Biochemist: The target is a bacterial WYL domain containing protein, possibly a single domain of it, and the binder is a nanobody. Each chain is numbered sequentially from its first residue.
Target sequence: MIPKTREEAIQRLSANLCEVVFRKKTTGDVRQMECTLDPQHMPIGTFQSLGNLDRYELQSDIVPVWDTGKSAWRSFDIKTVLNFDVISE
Starting nanobody, our first baseline: QVQLQESGGGLVQSGGSLRLSCAASRNISSFSAVGWYRQAPGNQRELVASILKGGRKEYVDSVKGRFTISRDIAENTVYLQMNSLNPEDTAVYYCKGFLWIRGLLVDYWGKGTQVTVSS

This is the structural model for those sequences.
């Protein structure tokens, strides 16, 4: 259910729209986010705007995502995930 | 490792048509997106059209209704059909693909093909 690694999370996010519940490290707040890395769930041109630093952090626990609810690029730490569900294909 | 090769550019009169091809050395259905970009002299390279994993097609406003992106998965090729061309479409056209490899998003560019539209 909950992916254990950044790579596993990216595999699921790149094929689906997901709901992720996680704890922010900076505030301790629990956040719920509808998010994706699948371009089919993004506005035109959005996938192409993902920054280079987010692309290349191989040994990070940080997962970049498009937050569909806020229309913004976000991230979360895979280690702080409390729930991870596929919403749509 | 992955190679993209554009072809089909050339000189055409205003109002004419061209079809560009982007042949990939690997399975194009695995790319998150494959797109056409263009760069006119003195300008930045700009997105023209994309075809996404799953088949959704996206166009910038300036080419909607005139350009059609498509793909042939069996031939590992993405096409750009360009109709009703005008001199403002003159540019080098580039194919770009995006592929997730082990949690990294890797982009690949072709070398480009020149399109010149005379008045």
């Amino acid at each position: 259910m909950i992916p254990k690694t950044r790579e596993e999370a990216i595999q699921r996010l790149s094929a689906n729209l997901c709901e992720v519940v996680f704890r922010k490290k900076t505030t301790g707040d629990v956040r719920q986010m509808e998010c994706t890395l699948d371009p089919q769930h993004m506005p035109i041109g959005t996938f192409q705007s993902l920054g280079n630093l987010d692309r290349y952090e191989l040994q990070s626990d940080i997962v970049p995502v498009w937050d569909t609810g806020k229309s913004a690029w976000r991230s979360f730490d895979i280690k702080t995930v409390l729930n991870f569900d596929v919403i749509s294909e | 490792q992955v190679q993209l090769q554009e072809s089909g550019g050339g000189l055409v009169q205003s109002g004419g048509s061209l079809r560009l091809s982007c042949a990939a050395s690997r399975n194009i259905s695995s790319f998150s997106a494959v797109g056409w970009y263009r760069q006119a002299p003195g300008n930045q390279r700009e997105l023209v059209a994309s075809i996404l994993k799953g088949g959704r097609k996206e166009y910038v406003d300036s080419v909607k209704g005139r350009f059609t992106i498509s793909r042939d998965i069996a031939e590992n090729t993405v096409y750009l059909q360009m109709n009703s061309l005008n001199p403002e479409d003159t540019a080098v056209y580039y194919c770009k693909g995006f592929l997730w490899i082990r949690g990294l998003l890797v982009d690949y560019w072709g070398k480009g093909t020149q399109v010149t539209v005379s008045s």
Every effect on binding discussed here comes from a computed interface score, and the structures are modelled too; none of it is experimental. To begin, L52 in the binder's CDR2 packs against the target's P39 and Q40. Could L52→T give the binder a tighter hold on the target?

Structural biologist: No, a looser hold is predicted, so the baseline stays. The model can't place T52 with any confidence, and the leucine's packing is no longer seen. Threonine is smaller and more polar, so it probably covers the proline less well.

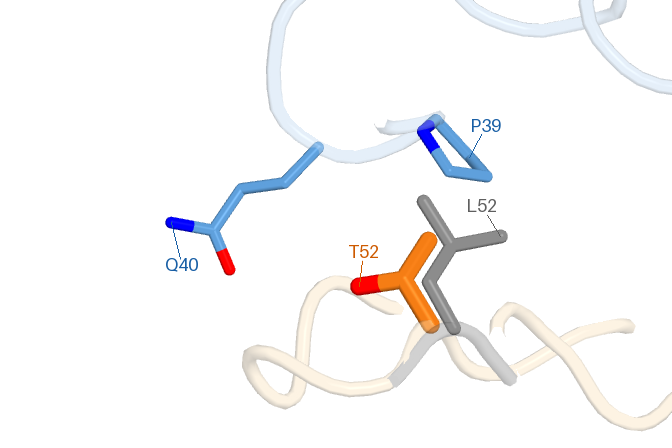
L52→T beside the target's P39 and Q40, with the old side chain gray, the new one orange and the target's residues blue. In every panel, a dashed line is a polar contact in that particular model; the discussion ignores those that don't recur across predictions.

Biochemist: Now the opposite direction in size. The same leucine, still on the target's P39 and Q40, becomes tryptophan. Is the L52→W variant a poorer binder of the target than the baseline?

Structural biologist: Yes, a much poorer binder by prediction, and the baseline is unchanged. W52 has no reliable modelled position either. Tryptophan is greasy enough, so the likely problem is its bulk: the space that takes a leucine may not take a large double ring.

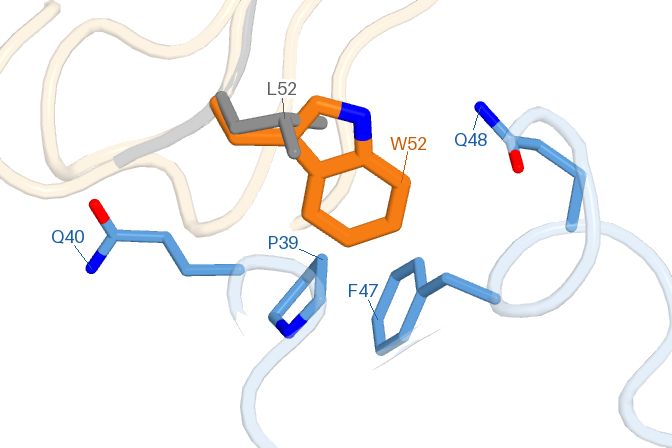
L52→W laid onto the earlier design's pose, near the target's P39, Q40, F47 and Q48.

Biochemist: Also in CDR2, S50 makes a hydrogen bond to the target's Q48. Threonine keeps the hydroxyl and adds a methyl group. Give me a call on S50→T: keep, cut, or indifferent?

Structural biologist: Indifferent; predicted binding is flat, and the baseline keeps its serine. T50 still hydrogen-bonds to Q48, and the binder's A33 now packs on the target's F47. The preserved hydroxyl probably explains why so little changes.

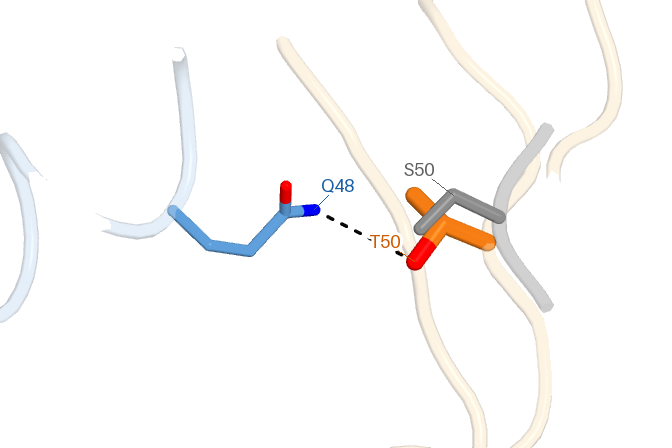
S50→T beside the target's Q48.

Biochemist: R56, at the far end of CDR2, hydrogen-bonds through its side chain to the target's backbone at P39 and M42, and packs on Q40. How does R56→K look for binding?

Structural biologist: Promising: binding is predicted to improve, and K56 enters the baseline. The contacts don't explain it. K56 only grazes Q40, and the modelled hydrogen bonds are gone. The positive charge is retained, but that alone doesn't account for a gain.

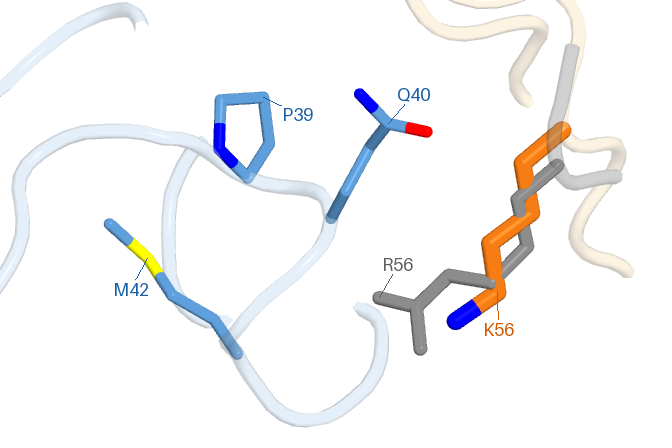
R56→K near the target's P39, Q40 and M42.

Biochemist: With K56 in place, let's return to L52, which still packs on the target's P39 and Q40. Isoleucine has the same number of carbons, only branched differently. Could L52→I give a tighter hold?

Structural biologist: No, the predicted hold is looser, and L52 remains. This time the new residue is placed confidently and packs on the same two target residues, so the contact list doesn't show what is lost. Perhaps the changed shape of the side chain matters, but that is a guess.

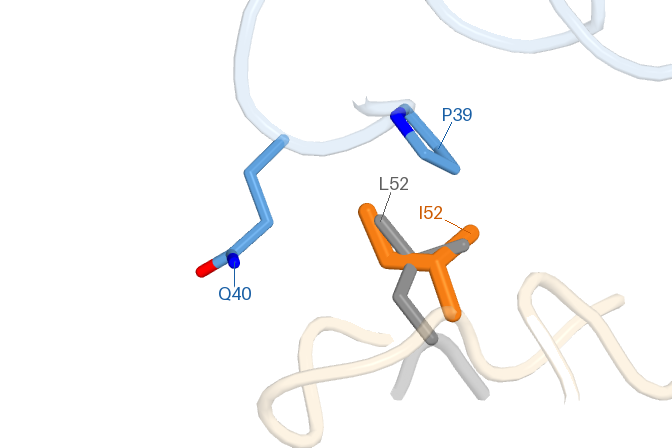
L52→I beside the target's P39 and Q40.

Biochemist: On to CDR3. R102 has only a slight contact with the target's E7. Is the R102→Y variant a poorer binder than the baseline?

Structural biologist: Yes, it is predicted to be poorer, so the arginine stays. Y102 touches E7 just as lightly. What does change is charge: arginine is positive and E7 is negative, and tyrosine gives up that attraction. That is a plausible reason, though the contacts can't confirm it.

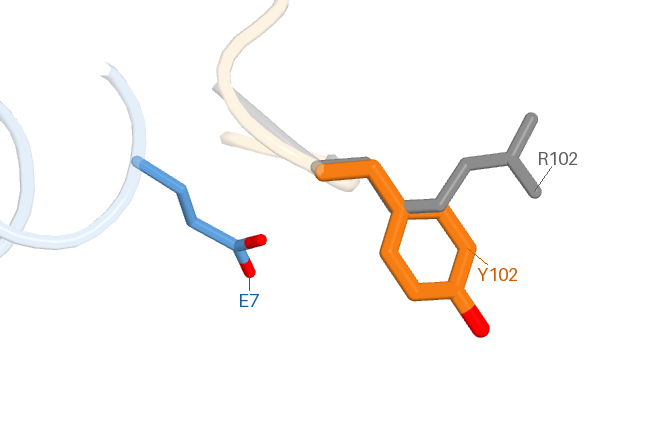
R102→Y near the target's E7.

Biochemist: L105, also in CDR3, packs on the target's F47 and L50. Threonine would put a hydroxyl there and shorten the side chain. Your call on L105→T: keep, cut, or indifferent?

Structural biologist: Cut; predicted binding worsens by a large margin, and the baseline holds on to L105. T105 has no dependable position in the model, and the packing on F47 and L50 is not seen. A smaller side chain probably fills too little of the space against those two hydrophobic residues.

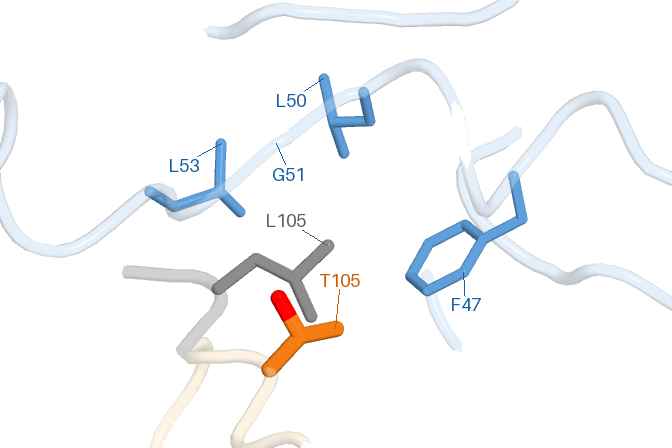
L105→T near the target's F47, L50, G51 and L53.

Biochemist: In CDR1, S32 is a small residue resting on the target's F47. A tryptophan could cover far more surface. How does S32→W look?

Structural biologist: Poor; binding is predicted to deteriorate, and S32 stays. Yet W32 gains plenty: it packs on P39, F47, L50 and W73, and hydrogen-bonds to the backbone of L37. The catch is that the whole pose shifts. The binder's L47 and S50 now pack on F47, and L47 on Q48 as well, but S50 loses its hydrogen bond to Q48, L52 its contact with Q40, and F98 its contact with Q48. The bulky ring probably wins its own contacts at its neighbours' expense.

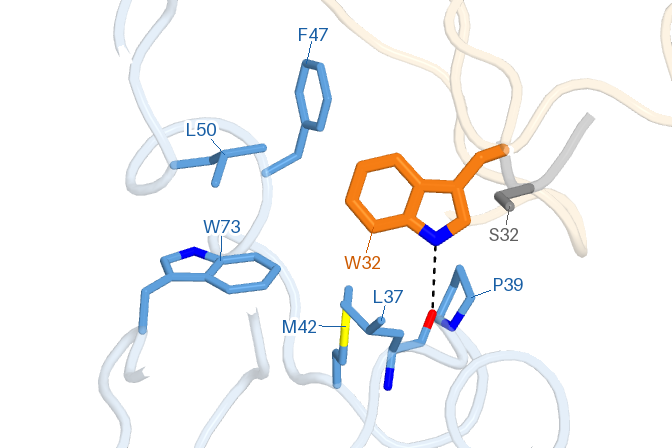
S32→W among the target's L37, P39, M42, F47, L50 and W73.

Biochemist: W100 in CDR3 packs on the target's I10, L37 and L50, and hydrogen-bonds to S14. Could W100→E give the binder a tighter hold?

Structural biologist: No, a far looser one is predicted, and the tryptophan remains. E100 can't be placed confidently, and none of the old contacts is seen. A negatively charged side chain is a poor match for a patch built from isoleucine and leucines, which most likely accounts for the size of the drop.

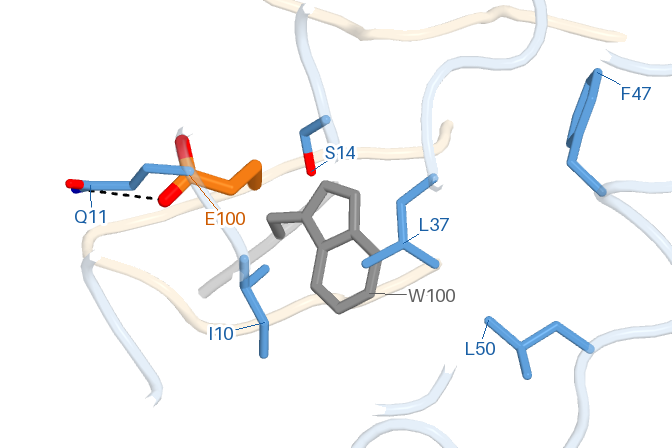
W100→E near the target's I10, Q11, S14, L37, F47 and L50.

Biochemist: Back to L105, on the target's F47 and L50. Valine stays fully hydrophobic and is only one carbon smaller. Is the L105→V variant a poorer binder than the baseline?

Structural biologist: Yes, much poorer by prediction, so L105 is kept again. V105 has no settled position in the model, just like T105. Since valine is not polar, lost polarity matching can't be the whole story at this position; both replacements are smaller than leucine, and that shared feature is the likelier cause.

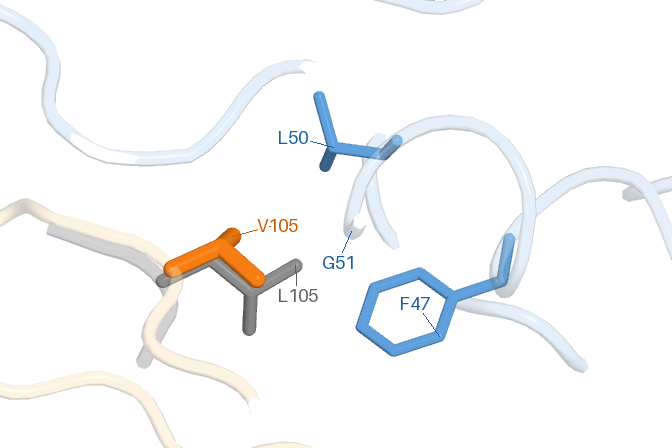
L105→V near the target's F47, L50 and G51.

Biochemist: Its neighbour L104 has no lasting contact with the target in the current baseline. Give me a call on L104→K: keep, cut, or indifferent?

Structural biologist: Indifferent; binding is predicted to be flat, and the baseline keeps leucine. K104 makes only a glancing contact with the target's L58. With so little contact before or after, even a new positive charge seems to have little to act on.

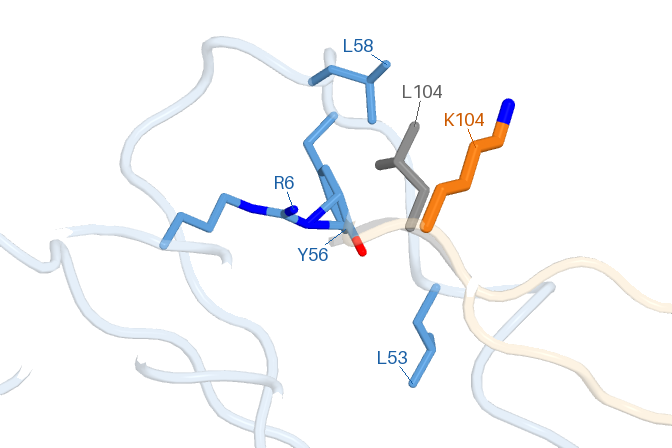
L104→K near the target's R6, L53, Y56 and L58.

Biochemist: F98 in CDR3 packs on the target's F47 and Q48. Methionine is also hydrophobic, but flexible and without a ring. How does F98→M look for binding?

Structural biologist: Poor; predicted binding falls, and F98 stays. M98 still packs on both F47 and Q48, and the binder's L104 even picks up packing on L58, so the contacts don't account for the drop. Losing an aromatic ring next to F47 may contribute.

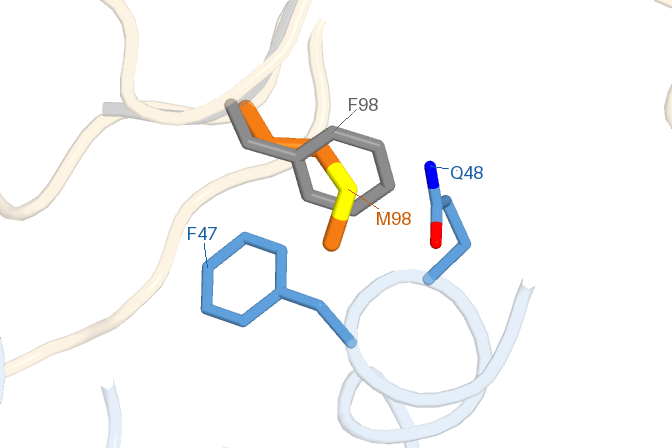
F98→M beside the target's F47 and Q48.

Biochemist: D107, near the end of CDR3, has no steady contact with the target in this baseline. Glutamine is longer and uncharged. Could D107→Q give a tighter hold?

Structural biologist: Yes, a tighter hold is predicted, and Q107 joins K56 in the baseline. The Q107 side chain hydrogen-bonds to the target's backbone at G51 and packs on that glycine, while the binder's L104 now packs on L58. The extra length, with an amide in place of a charge, probably makes the new hydrogen bond possible.

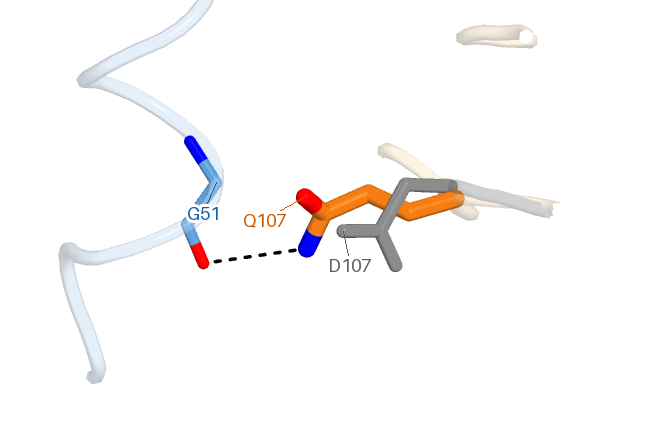
D107→Q beside the target's G51.

Biochemist: F98 again, still on the target's F47 and Q48. Tyrosine keeps the ring and adds a hydroxyl. Is the F98→Y variant a poorer binder than the baseline?

Structural biologist: Yes, poorer by prediction, and phenylalanine is retained. Y98 packs on the same two residues, though L104 loses its contact with L58. So keeping an aromatic ring is not enough here. The added polar group may sit badly in a greasy setting, but the direct contacts don't show it.

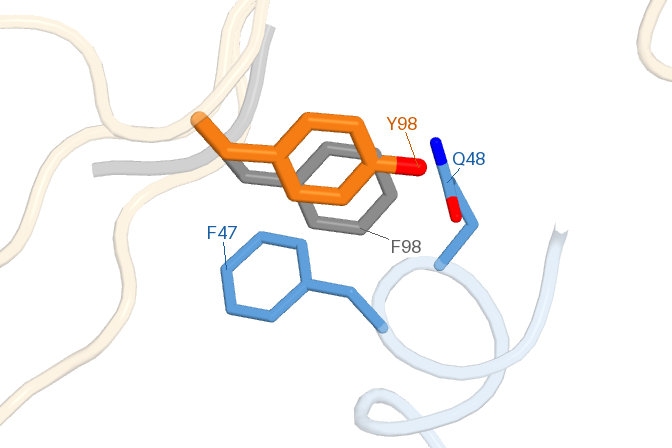
F98→Y beside the target's F47 and Q48.

Biochemist: R102→Y deserves a second look, now that the baseline carries K56 and Q107. R102 lightly touches the target's E7 and L58. Keep, cut, or indifferent?

Structural biologist: Cut; binding is again predicted to worsen, and R102 stays. Y102 has the same light contacts with E7 and L58, so they explain nothing. The loss of positive charge near E7 remains the simplest inference, and it fits both backgrounds.

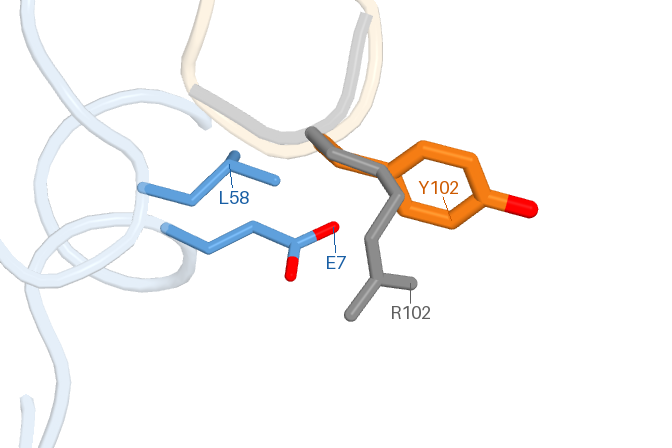
R102→Y in the newer baseline, near the target's E7 and L58.

Biochemist: G103 has no side chain, but its backbone hydrogen-bonds to the target's R6. Leucine would add a hydrophobic group. How does G103→L look?

Structural biologist: Poor; a large loss of binding is predicted, and the glycine stays. L103 does pack on E7 and L58, but the backbone hydrogen bond to R6 disappears. Next to it, W100 trades its hydrogen bond to S14 for packing on that residue. The added bulk probably disturbs an arrangement that depends on a very small residue.

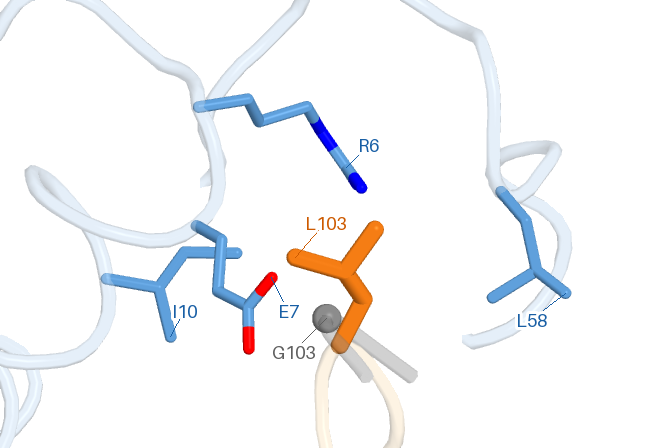
G103→L near the target's R6, E7, I10 and L58.

Biochemist: A33 in CDR1 packs on the target's F47. Valine is modestly larger and still hydrophobic. Could A33→V give the binder a tighter hold?

Structural biologist: Yes, the predicted hold is tighter, and V33 enters the baseline. It packs on P39 as well as F47, although L104 loses its contact with L58. A little more hydrophobic surface against those two residues is the likely benefit.

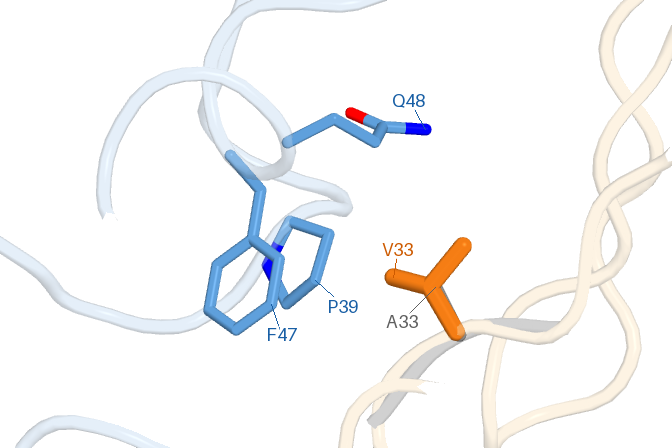
A33→V near the target's P39, F47 and Q48.

Biochemist: Which design does that leave on top?

Structural biologist: The one carrying A33→V, R56→K and D107→Q, which is predicted to bind far better than the starting nanobody.
Best design: QVQLQESGGGLVQSGGSLRLSCAASRNISSFSVVGWYRQAPGNQRELVASILKGGKKEYVDSVKGRFTISRDIAENTVYLQMNSLNPEDTAVYYCKGFLWIRGLLVQYWGKGTQVTVSS

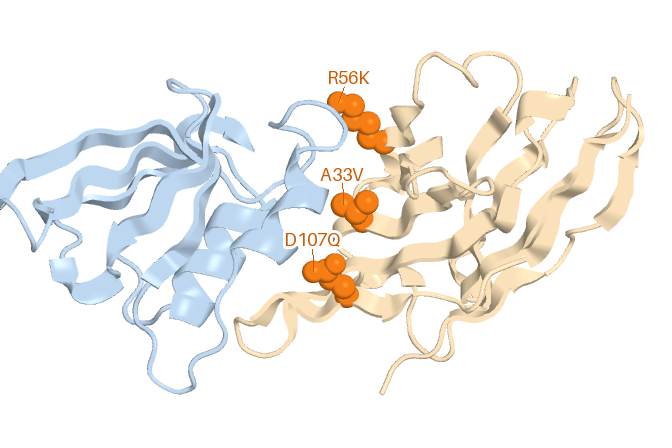
The whole final complex, target pale blue and binder pale orange, with the side chains that differ from the start as orange spheres.

Biochemist: So what does this target want from a binder?

Structural biologist: The predictions favor a well-fitted hydrophobic surface over the target's I10, L37, P39, F47 and L50, with a few polar anchors around it. W100 and L105 carry much of that: glutamate at 100, and threonine or valine at 105, are each predicted to be very costly. Position 52 favors leucine over anything smaller, larger or differently branched, and 98 favors phenylalanine over methionine or tyrosine, though shared contacts leave the isoleucine, methionine and tyrosine results partly unexplained.

In CDR1, a modest hydrophobic residue suits 33, while 32 should stay small, since tryptophan there shifts the pose. Among the polar anchors, a hydroxyl at 50 serves Q48, whether from serine or threonine; glutamine at 107 reaches the backbone of G51; and glycine at 103 lets the binder's backbone bond to R6. A positive charge at 102 is favored near E7, and lysine beats arginine at 56 for reasons the contacts don't reveal. Position 104 tolerates lysine.

What to avoid is charge in the greasy patch, undersized residues at 105, and bulk at 32, 52 or 103. Extra contacts alone are a weak guide: S32→W gains several and is still predicted to bind less well.